Minibinder edits against a Janthinobacterium Mrr domain protein

The starting design was an 80-residue minibinder that laid two helices against a type IV restriction endonuclease Mrr domain-containing protein from Janthinobacterium. All structures and effects on binding described here were computed, not measured.

Target sequence, possibly one domain of the protein: MLVRCASQLFNAIRMRRLPEHRRRVGQSRAVLRAVRQFEGEGYAARCLAYLRSVDPLVFEEVVLSALEDAGLMVLRNQRYSGDGGIDGKVWLPGQGWYAVQSKRYGGHVNHHHVAAFGEAIRHLGFGAGLFLHTGRSGAAVYTHLTKSKVVLVSGASLVRLVLGRRAGEEGWS

Starting binder sequence: MLSKKEMKKELKASLKTALKEYKDEEKRLKKEIKKAKSKKEKRKIEERYKGIKFLRLFTEFALDGVKADAKEFEEVIDES

Modelled complex:
């Protein structure tokens, strides 16, 4: 009896979290639509500034949604653990699953977050991972990149991914 | 202990090596697409080509970041 009651409560809590996750995914699509309308000189800097103002959990979904818009298969983590875990994974045909983690920063990236991601992908059995962020990389992060299979995506490169202009173009075929 | 300059140089060299490997594989897969004998085989190779193309682009993104930390983005951040 007690085990059944606890299991039922756990399932009910899990079910409530699914609608919240879907809502944040929907919000990520609104963000993508907004930044993709930016035009004129400085649109990339304005895009990056906008992304820096987005709710951190919504930003994580923006990155995953942008990867989906690029035509990649994305599996989202259905739970917001809050411990800095993997946000999801992306399937690169012929290469396998790449772990994905993204962080919103206003300044320099926290190199400890990159190091923790590197350890997490090794522990979970991923061969490689993408760490995407809105901040500046800085010198301290390079040590972690030279010893792990973490691909760091930031600055103009992050903006190019989010705007999708190169990802959806004919020249990518 | 490596200096900031030495760490950037090492990472840059690693990314350039990876970039060349991905570009070579991308070119090879393009040729295989032209040689594919069935629509099923062609589509299978095209999916792998897409994966490699994305790896190349992400490697280019990372390399661009190491080389420049683009000036237009650094103007928004305090001098360090």
């Amino acid at each position: 009896m007690l085990v059944r009651c606890a299991s039922q409560l756990f399932n009910a809590i899990r079910m409530r979290r699914l609608p919240e996750h879907r809502r944040r995914v929907g919000q990520s699509r609104a963000v993508l639509r907004a930044v993709r309308q930016f035009e004129g000189e400085g649109y990339a800097a304005r895009c990056l500034a906008y992304l820096r103002s987005v709710d951190p959990l919504v930003f994580e979904e923006v990155v995953l949604s942008a990867l989906e818009d690029a035509g990649l298969m994305v599996l989202r983590n259905q739970r917001y653990s809050g411990d800095g875990g993997i946000d999801g994974k992306v399937w690169l045909p012929g290469q396998g699953w790449y772990a994905v983690q993204s962080k919103r920063y206003g300044g320099h990236v926290n190199h400890h977050h990159v190091a923790a991601f590197g350890e997490a992908i090794r522990h979970l059995g991923f061969g490689a991972g993408l760490f995407l962020h809105t901040g500046r990389s800085g010198a301290a992060v390079y040590t972690h990149l030279t010893k792990s299979k973490v691909v760091l995506v930031s600055g103009a490169s992050l903006v190019r991914l989010v705007l999708g202009r190169r990802a959806g173009e004919e020249g990518w075929s | 202990m490596l200096s900031k300059k030495e760490m950037k140089k090492e990472l840059k060299a690693s990314l350039k090596t990876a970039l060349k490997e991905y570009k070579d594989e991308e070119k090879r897969l393009k040729k295989e697409i032209k040689k594919a004998k069935s629509k099923k085989e062609k589509r299978k190779i095209e999916e792998r080509y897409k994966g490699i193309k994305f790896l190349r682009l992400f490697t280019e993104f990372a390399l661009d970041g190491v080389k420049a930390d683009a000036k237009e983005f650094e103007e928004v951040i305090d001098e360090s």

The binder's second helix supplied most of the interface. Its F54, L55, L57 and F58 covered a largely hydrophobic patch that included the target's L72, L92, Y98, L130 and W172, while its F61 rested on the target's V153, S157 and R160. From the first helix, K4, M7, K8 and L11 met the surface around the target's Y142. Each step edited the binder and was compared with the baseline, the best design up to that point.

Step 1, G51E/F61L, was predicted to be damaging. Binder G51 had grazed the target's P93, and F61 had added a backbone hydrogen bond with the target's S157 to its nonpolar contacts. The variant could not be placed reliably on the target. Glutamate may have crowded a spot where glycine took up almost no room, but the two edits were not separated.

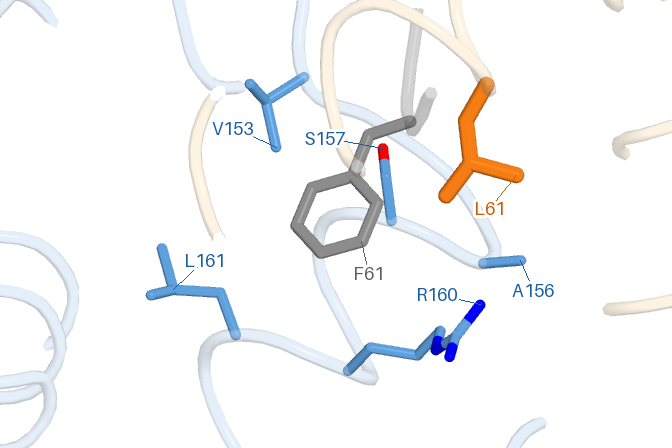
F61L beside target V153, S157 and R160, with the old side chain in gray, the new one in orange and target residues in blue. Throughout, dashed lines are the polar contacts of just the one model drawn; only those that persist from model to model count as bonds in the text.

In step 2, K4D/D69L was predicted to be damaging and gave no dependable model of the complex. Binder K4 had lain against the target's A139, and D69 at the edge of the target's S137 and G138. Aspartate shortened the first side chain and reversed its charge, while leucine removed a possible hydrogen-bond partner near a polar loop. Either could have mattered.

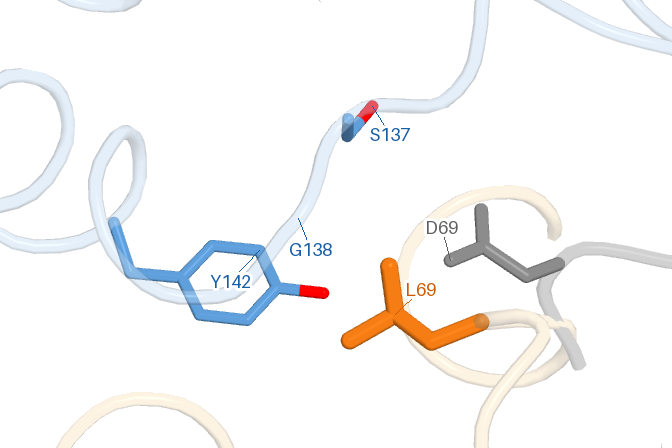
D69L near target S137, G138 and Y142, with the variant laid onto the earlier design's pose.

E10K/A62L, in step 3, was predicted to be damaging. Binder E10 had no lasting contact with the target, and A62 only brushed the target's strand residues V151 and L152. Leucine would seem to suit such nonpolar neighbors, yet the variant's position became uncertain, and the old contacts do not explain why.

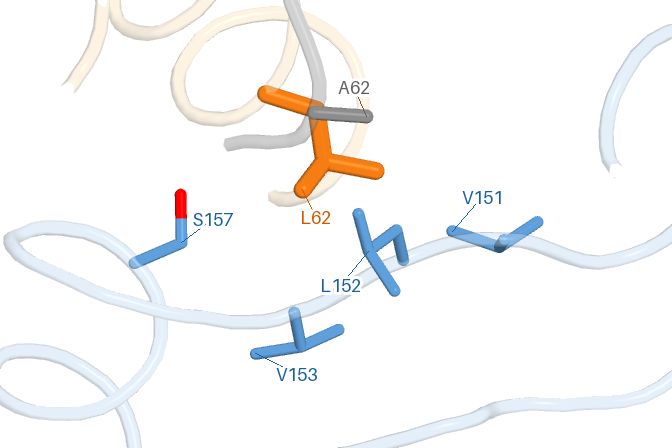
A62L next to target V151, L152 and V153.

Step 4 combined F61L/V66P, which was predicted to be damaging. Binder V66 had leaned on the target's Y142, a short way along the helix from F61, and no convincing arrangement emerged with both replaced. Proline cannot donate a backbone hydrogen bond and tends to kink a helix, which makes it a plausible cause.

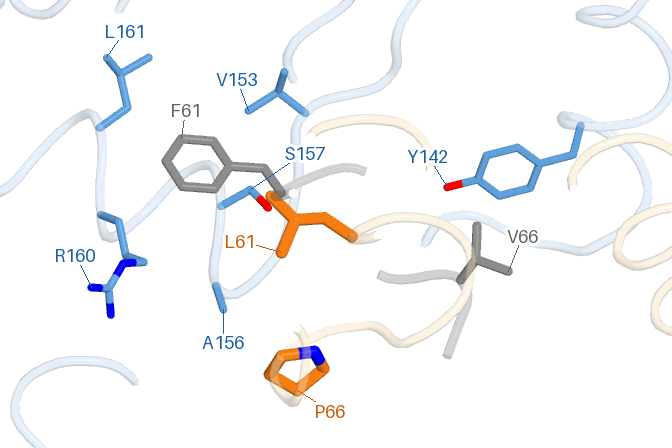
F61L and V66P with target Y142, V153, S157 and R160.

For step 5, M7Y/V66G was predicted to be damaging, with no reliable placement. Binder M7 had touched the target's T143, and tyrosine put a rigid ring in place of that flexible chain. Glycine removed the side chain that met the target's Y142 and, like proline, is a poor helix former. Both results at binder position 66 fit a need for a stable helix there, though neither isolated it.

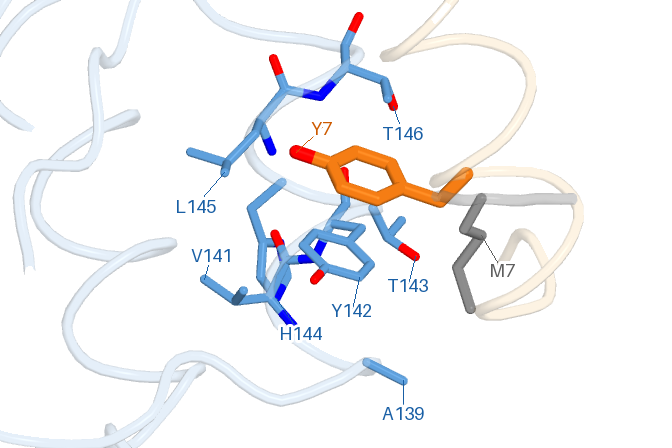
M7Y near target Y142, T143 and T146, with the variant superimposed on the earlier design's pose.

The step 6 pair, G51L/F54V, was predicted to be damaging. Binder F54 had spanned the target's A70, L72 and W172, and the variant had no well-defined position. Valine may have been too short to cover that patch, while leucine added bulk at the glycine facing the target's P93.

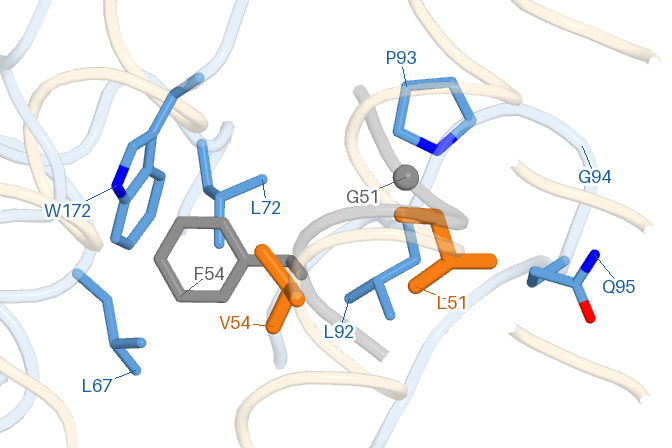
F54V and G51L among target L72, L92, P93 and W172, with the variant laid onto the earlier design's pose.

In step 7, F54M/I77T was predicted to be tolerated, performing about as well as the baseline. Binder M54 kept the target's L72 and reached L92, but gave up A70 and W172. A long nonpolar chain could apparently stand in for the ring. Binder position 77 remained marginal, trading a slight touch on the target's R52 for one on R136. The edits were not kept.

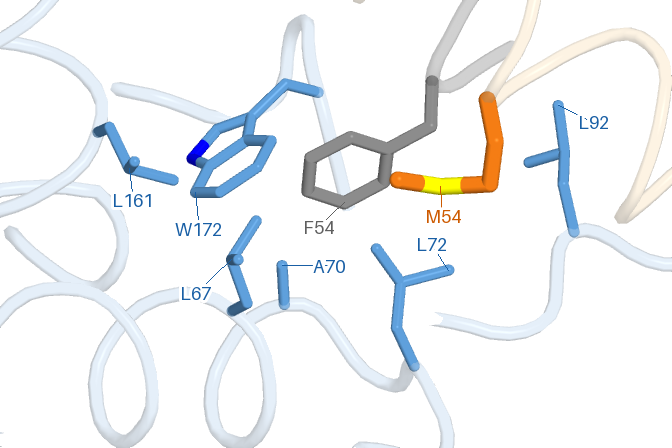
F54M with target A70, L72, L92 and W172.

Step 8, E10H/L55W, was predicted to be damaging and left the complex poorly defined. Binder E10 had no regular partner on the target, whereas L55 had nestled among the target's L92, Q95 and Y98. Tryptophan may have been too large for a space that leucine already filled, although the histidine could also have contributed.

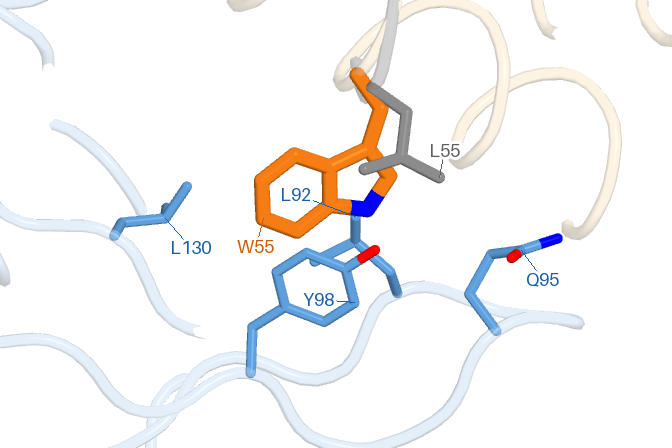
L55W against target L92, Q95 and Y98, with the variant overlaid on the earlier design's pose.

E47R/K53R was predicted to be damaging in step 9. Binder E47 had skimmed the target's P93, while K53 had lain on the target's W172 and hydrogen-bonded to the backbone of its G171. The variant found no dependable position. Arginine kept the charge at 53 with a broader head group and reversed it at 47, but the contacts do not show which mattered.

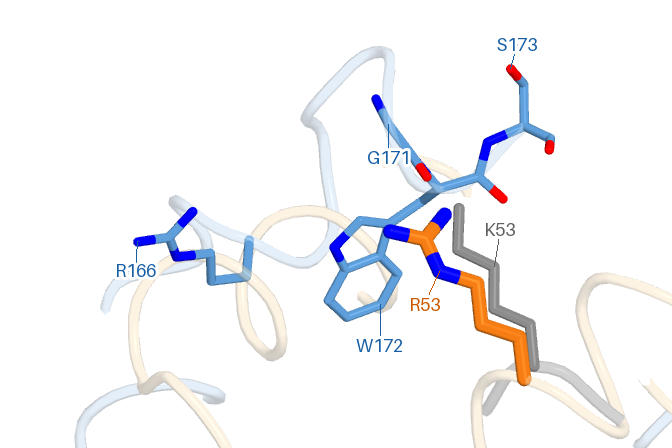
K53R near target G171, W172 and S173, with the variant laid onto the earlier design's pose.

Step 10 made the single edit D78K, which was predicted to be probably damaging. Binder D78 had only a glancing contact with the target's R136, yet the variant could not be placed with confidence. Putting a positive charge near an arginine may have turned a weak attraction into repulsion. The starting design remained the baseline.

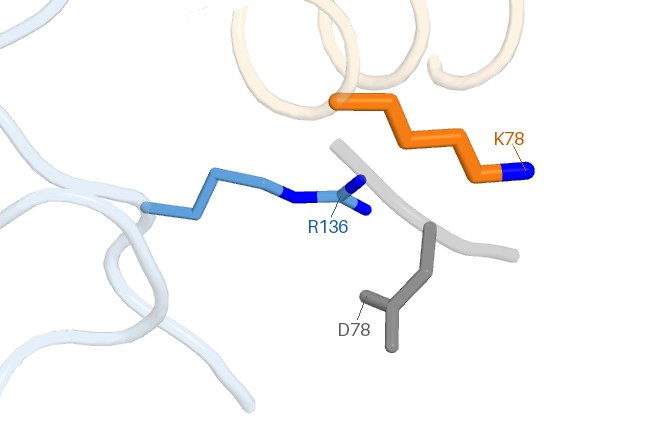
D78K beside target R136, with the variant superimposed on the earlier design's pose.

In step 11, K50E/I52L was predicted to be advantageous and became the baseline. Binder K50 had touched the target's G71 and hydrogen-bonded to its backbone, and I52 had brushed the target's Q95. Neither replacement held a consistent contact, and binder F54 also lost the target's W172. The contacts therefore do not explain the gain. Leucine's greater preference for helices, or the changed charge, may have helped.

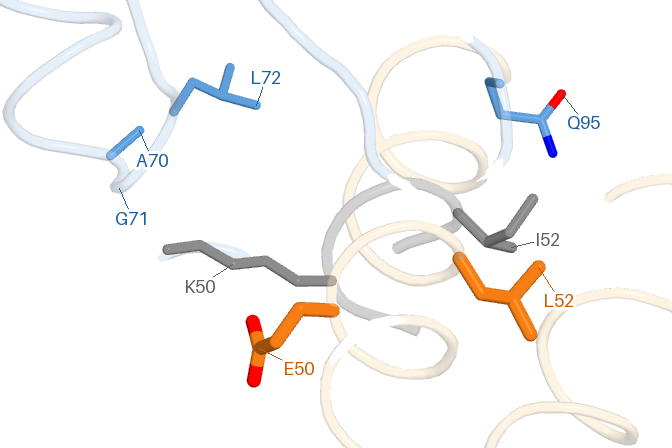
K50E and I52L with target A70, G71, L72 and Q95.

F61L/G65T, in step 12, was predicted to be strongly advantageous. Binder G65 had made no lasting contact, but T65 fitted against the target's L152 and V153, hydrogen-bonded to the backbone of the target's L152 and S154, and used its own backbone to bond with the target's S157. Threonine suits such a strand edge because it offers a hydroxyl for the backbone and a methyl for the nonpolar side chains.

Binder L61 retained the target's V153 and S157, with a backbone hydrogen bond to the latter, but lacked the L161 contact that F61 had in the baseline. Binder D64 gained a salt bridge to the target's R160, and binder F58 reached the target's V90. The smaller leucine may have let the helix settle closer, though neither edit was tested alone. Both were carried forward, showing that F61L, part of the damaging pairs in steps 1 and 4, could work in another setting.

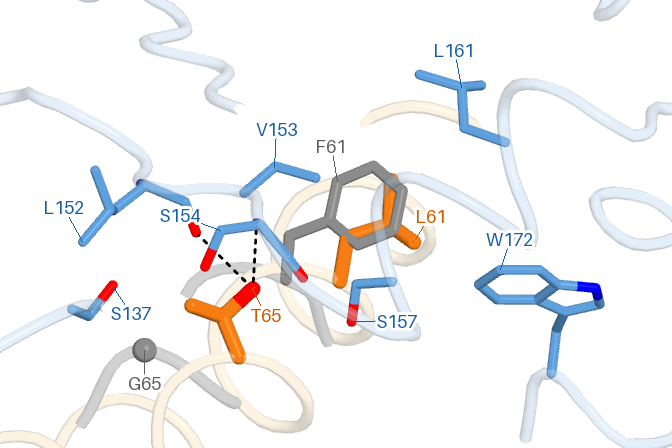
F61L and G65T with target L152, V153, S154 and S157.

Step 13, K23Q/G51L, was predicted to be severely damaging, and the well-defined complex was lost. Binder K23 had no regular target contact, while G51 sat just off the target's L92, P93 and Q95. Every variant that replaced this glycine had fared worse, each with a different second edit. The likeliest inference is that the helix passed too close to the target's loop to admit a sizeable side chain.

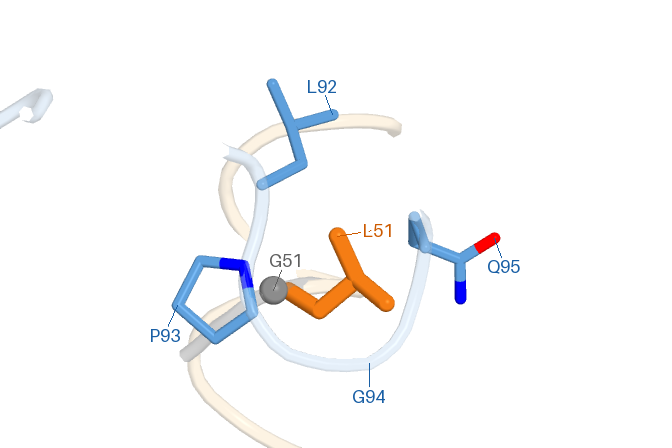
G51L facing target L92, P93 and Q95, with the variant laid onto the earlier design's pose.

On its own in step 14, F54W was predicted to be advantageous and was adopted. In the baseline, binder F54 had touched the target's G71, L72 and L92. W54 kept the two leucines and extended to the target's A70, W172 and S173, probably because its larger ring covered more of this broad patch. That reading fits methionine being tolerated and valine appearing in a damaging pair.

Binder G51 also formed a backbone-to-backbone hydrogen bond with the target's P93, and binder L55 and L57 gained the target's Y98 and S173, respectively. The improvement came despite binder F58 losing the target's V90 and Y98, and binder T65 losing its bond to the target's L152.

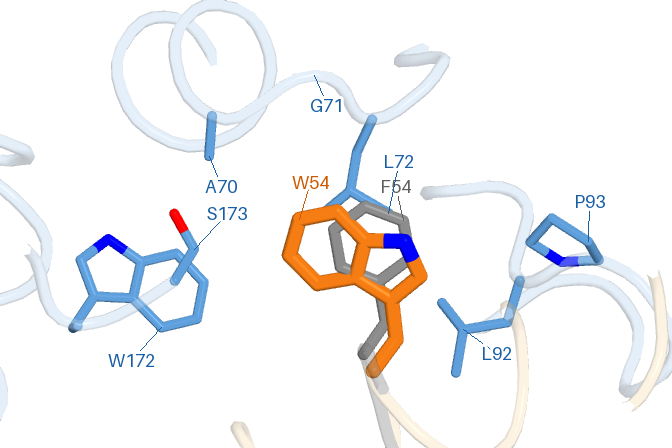
F54W among target A70, L72, L92, W172 and S173.

Step 15 introduced K8F/E47D/Y49L/A62F, a set predicted to be advantageous and taken as the new baseline. Binder A62 had only skirted the target's strand, whereas F62 lay against the target's L145, V151 and L152, apparently filling spare hydrophobic space. Binder F8 kept the lysine's contact with the target's Y142, now ring against ring. Binder D47 sat more firmly on the target's P93 than E47 had, and position 49 still had no steady partner.

Elsewhere, binder F58 regained the target's V90 but lost L67, binder T65 recovered its bond to the target's L152, and binder L11 left the target's L145. F62 offers the most visible explanation, but the credit belongs to the set. Leucine at 62 had been in a damaging pair on the starting design, so added bulk alone was no guarantee.

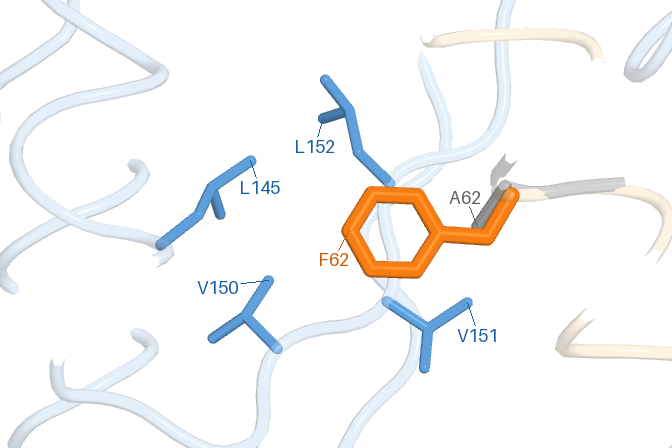
A62F against target L145, V151 and L152.

In step 16, L11A/R48K was predicted to be tolerated, leaving the baseline unchanged. Binder A11 lost the leucine's contact with the target's Y142, which binder M7 and F8 also covered, so it may have been dispensable. Binder R48 had only grazed the target's P93, G94 and Q95, and K48 kept the charge and a light touch on P93.

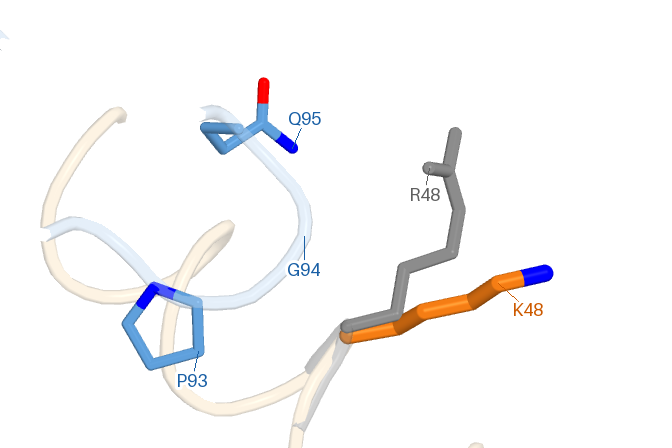
R48K near target P93, G94 and Q95.

E10L/I77E, in step 17, was predicted to be tolerated and was not retained. Neither binder position held a consistent target contact before or after, which probably explains why such different chemistry made so little difference.

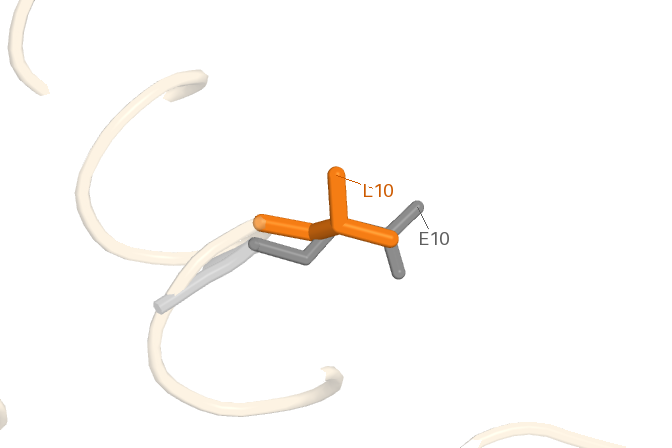
E10L, with no target residue close enough to be drawn.

The best design overall was the one from step 15, carrying K8F/E47D/Y49L/K50E/I52L/F54W/F61L/A62F/G65T. It was predicted to be far better than the start, and its interface was modelled with confidence.

Final binder sequence: MLSKKEMFKELKASLKTALKEYKDEEKRLKKEIKKAKSKKEKRKIEDRLEGLKWLRLFTELFLDTVKADAKEFEEVIDES

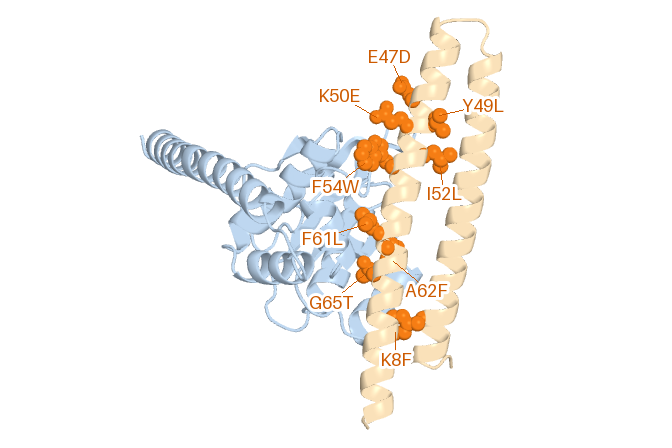
The whole final complex, with the target in pale blue, the binder in pale orange and the side chains that differ from the start as orange spheres.

Against this target, the predictions favor a helix with a continuous nonpolar face. Tryptophan at binder position 54, the one gain traced to a single edit, works with L55, L57 and F58 to cover the target's L72, L92, Y98 and W172. Further along, the favored combination is leucine at 61, phenylalanine at 62 and threonine at 65, which covers the target's V151 to V153 and hydrogen-bonds to the neighboring backbone. Binder M7, F8 and V66 provide nonpolar contact around the target's Y142. Acidic side chains suit the rim, where in the final model binder D64 and E72 pair with the target's R160 and R136, and binder D69 hydrogen-bonds to the target's S137 and Y142.

The predictions favor keeping glycine at binder position 51, opposite the target's P93. More tentatively, since most of these edits came in pairs, they argue against a short side chain at 54, a very bulky one at 55, proline or glycine at 66, leucine at 69, and a positive charge near the target's R136.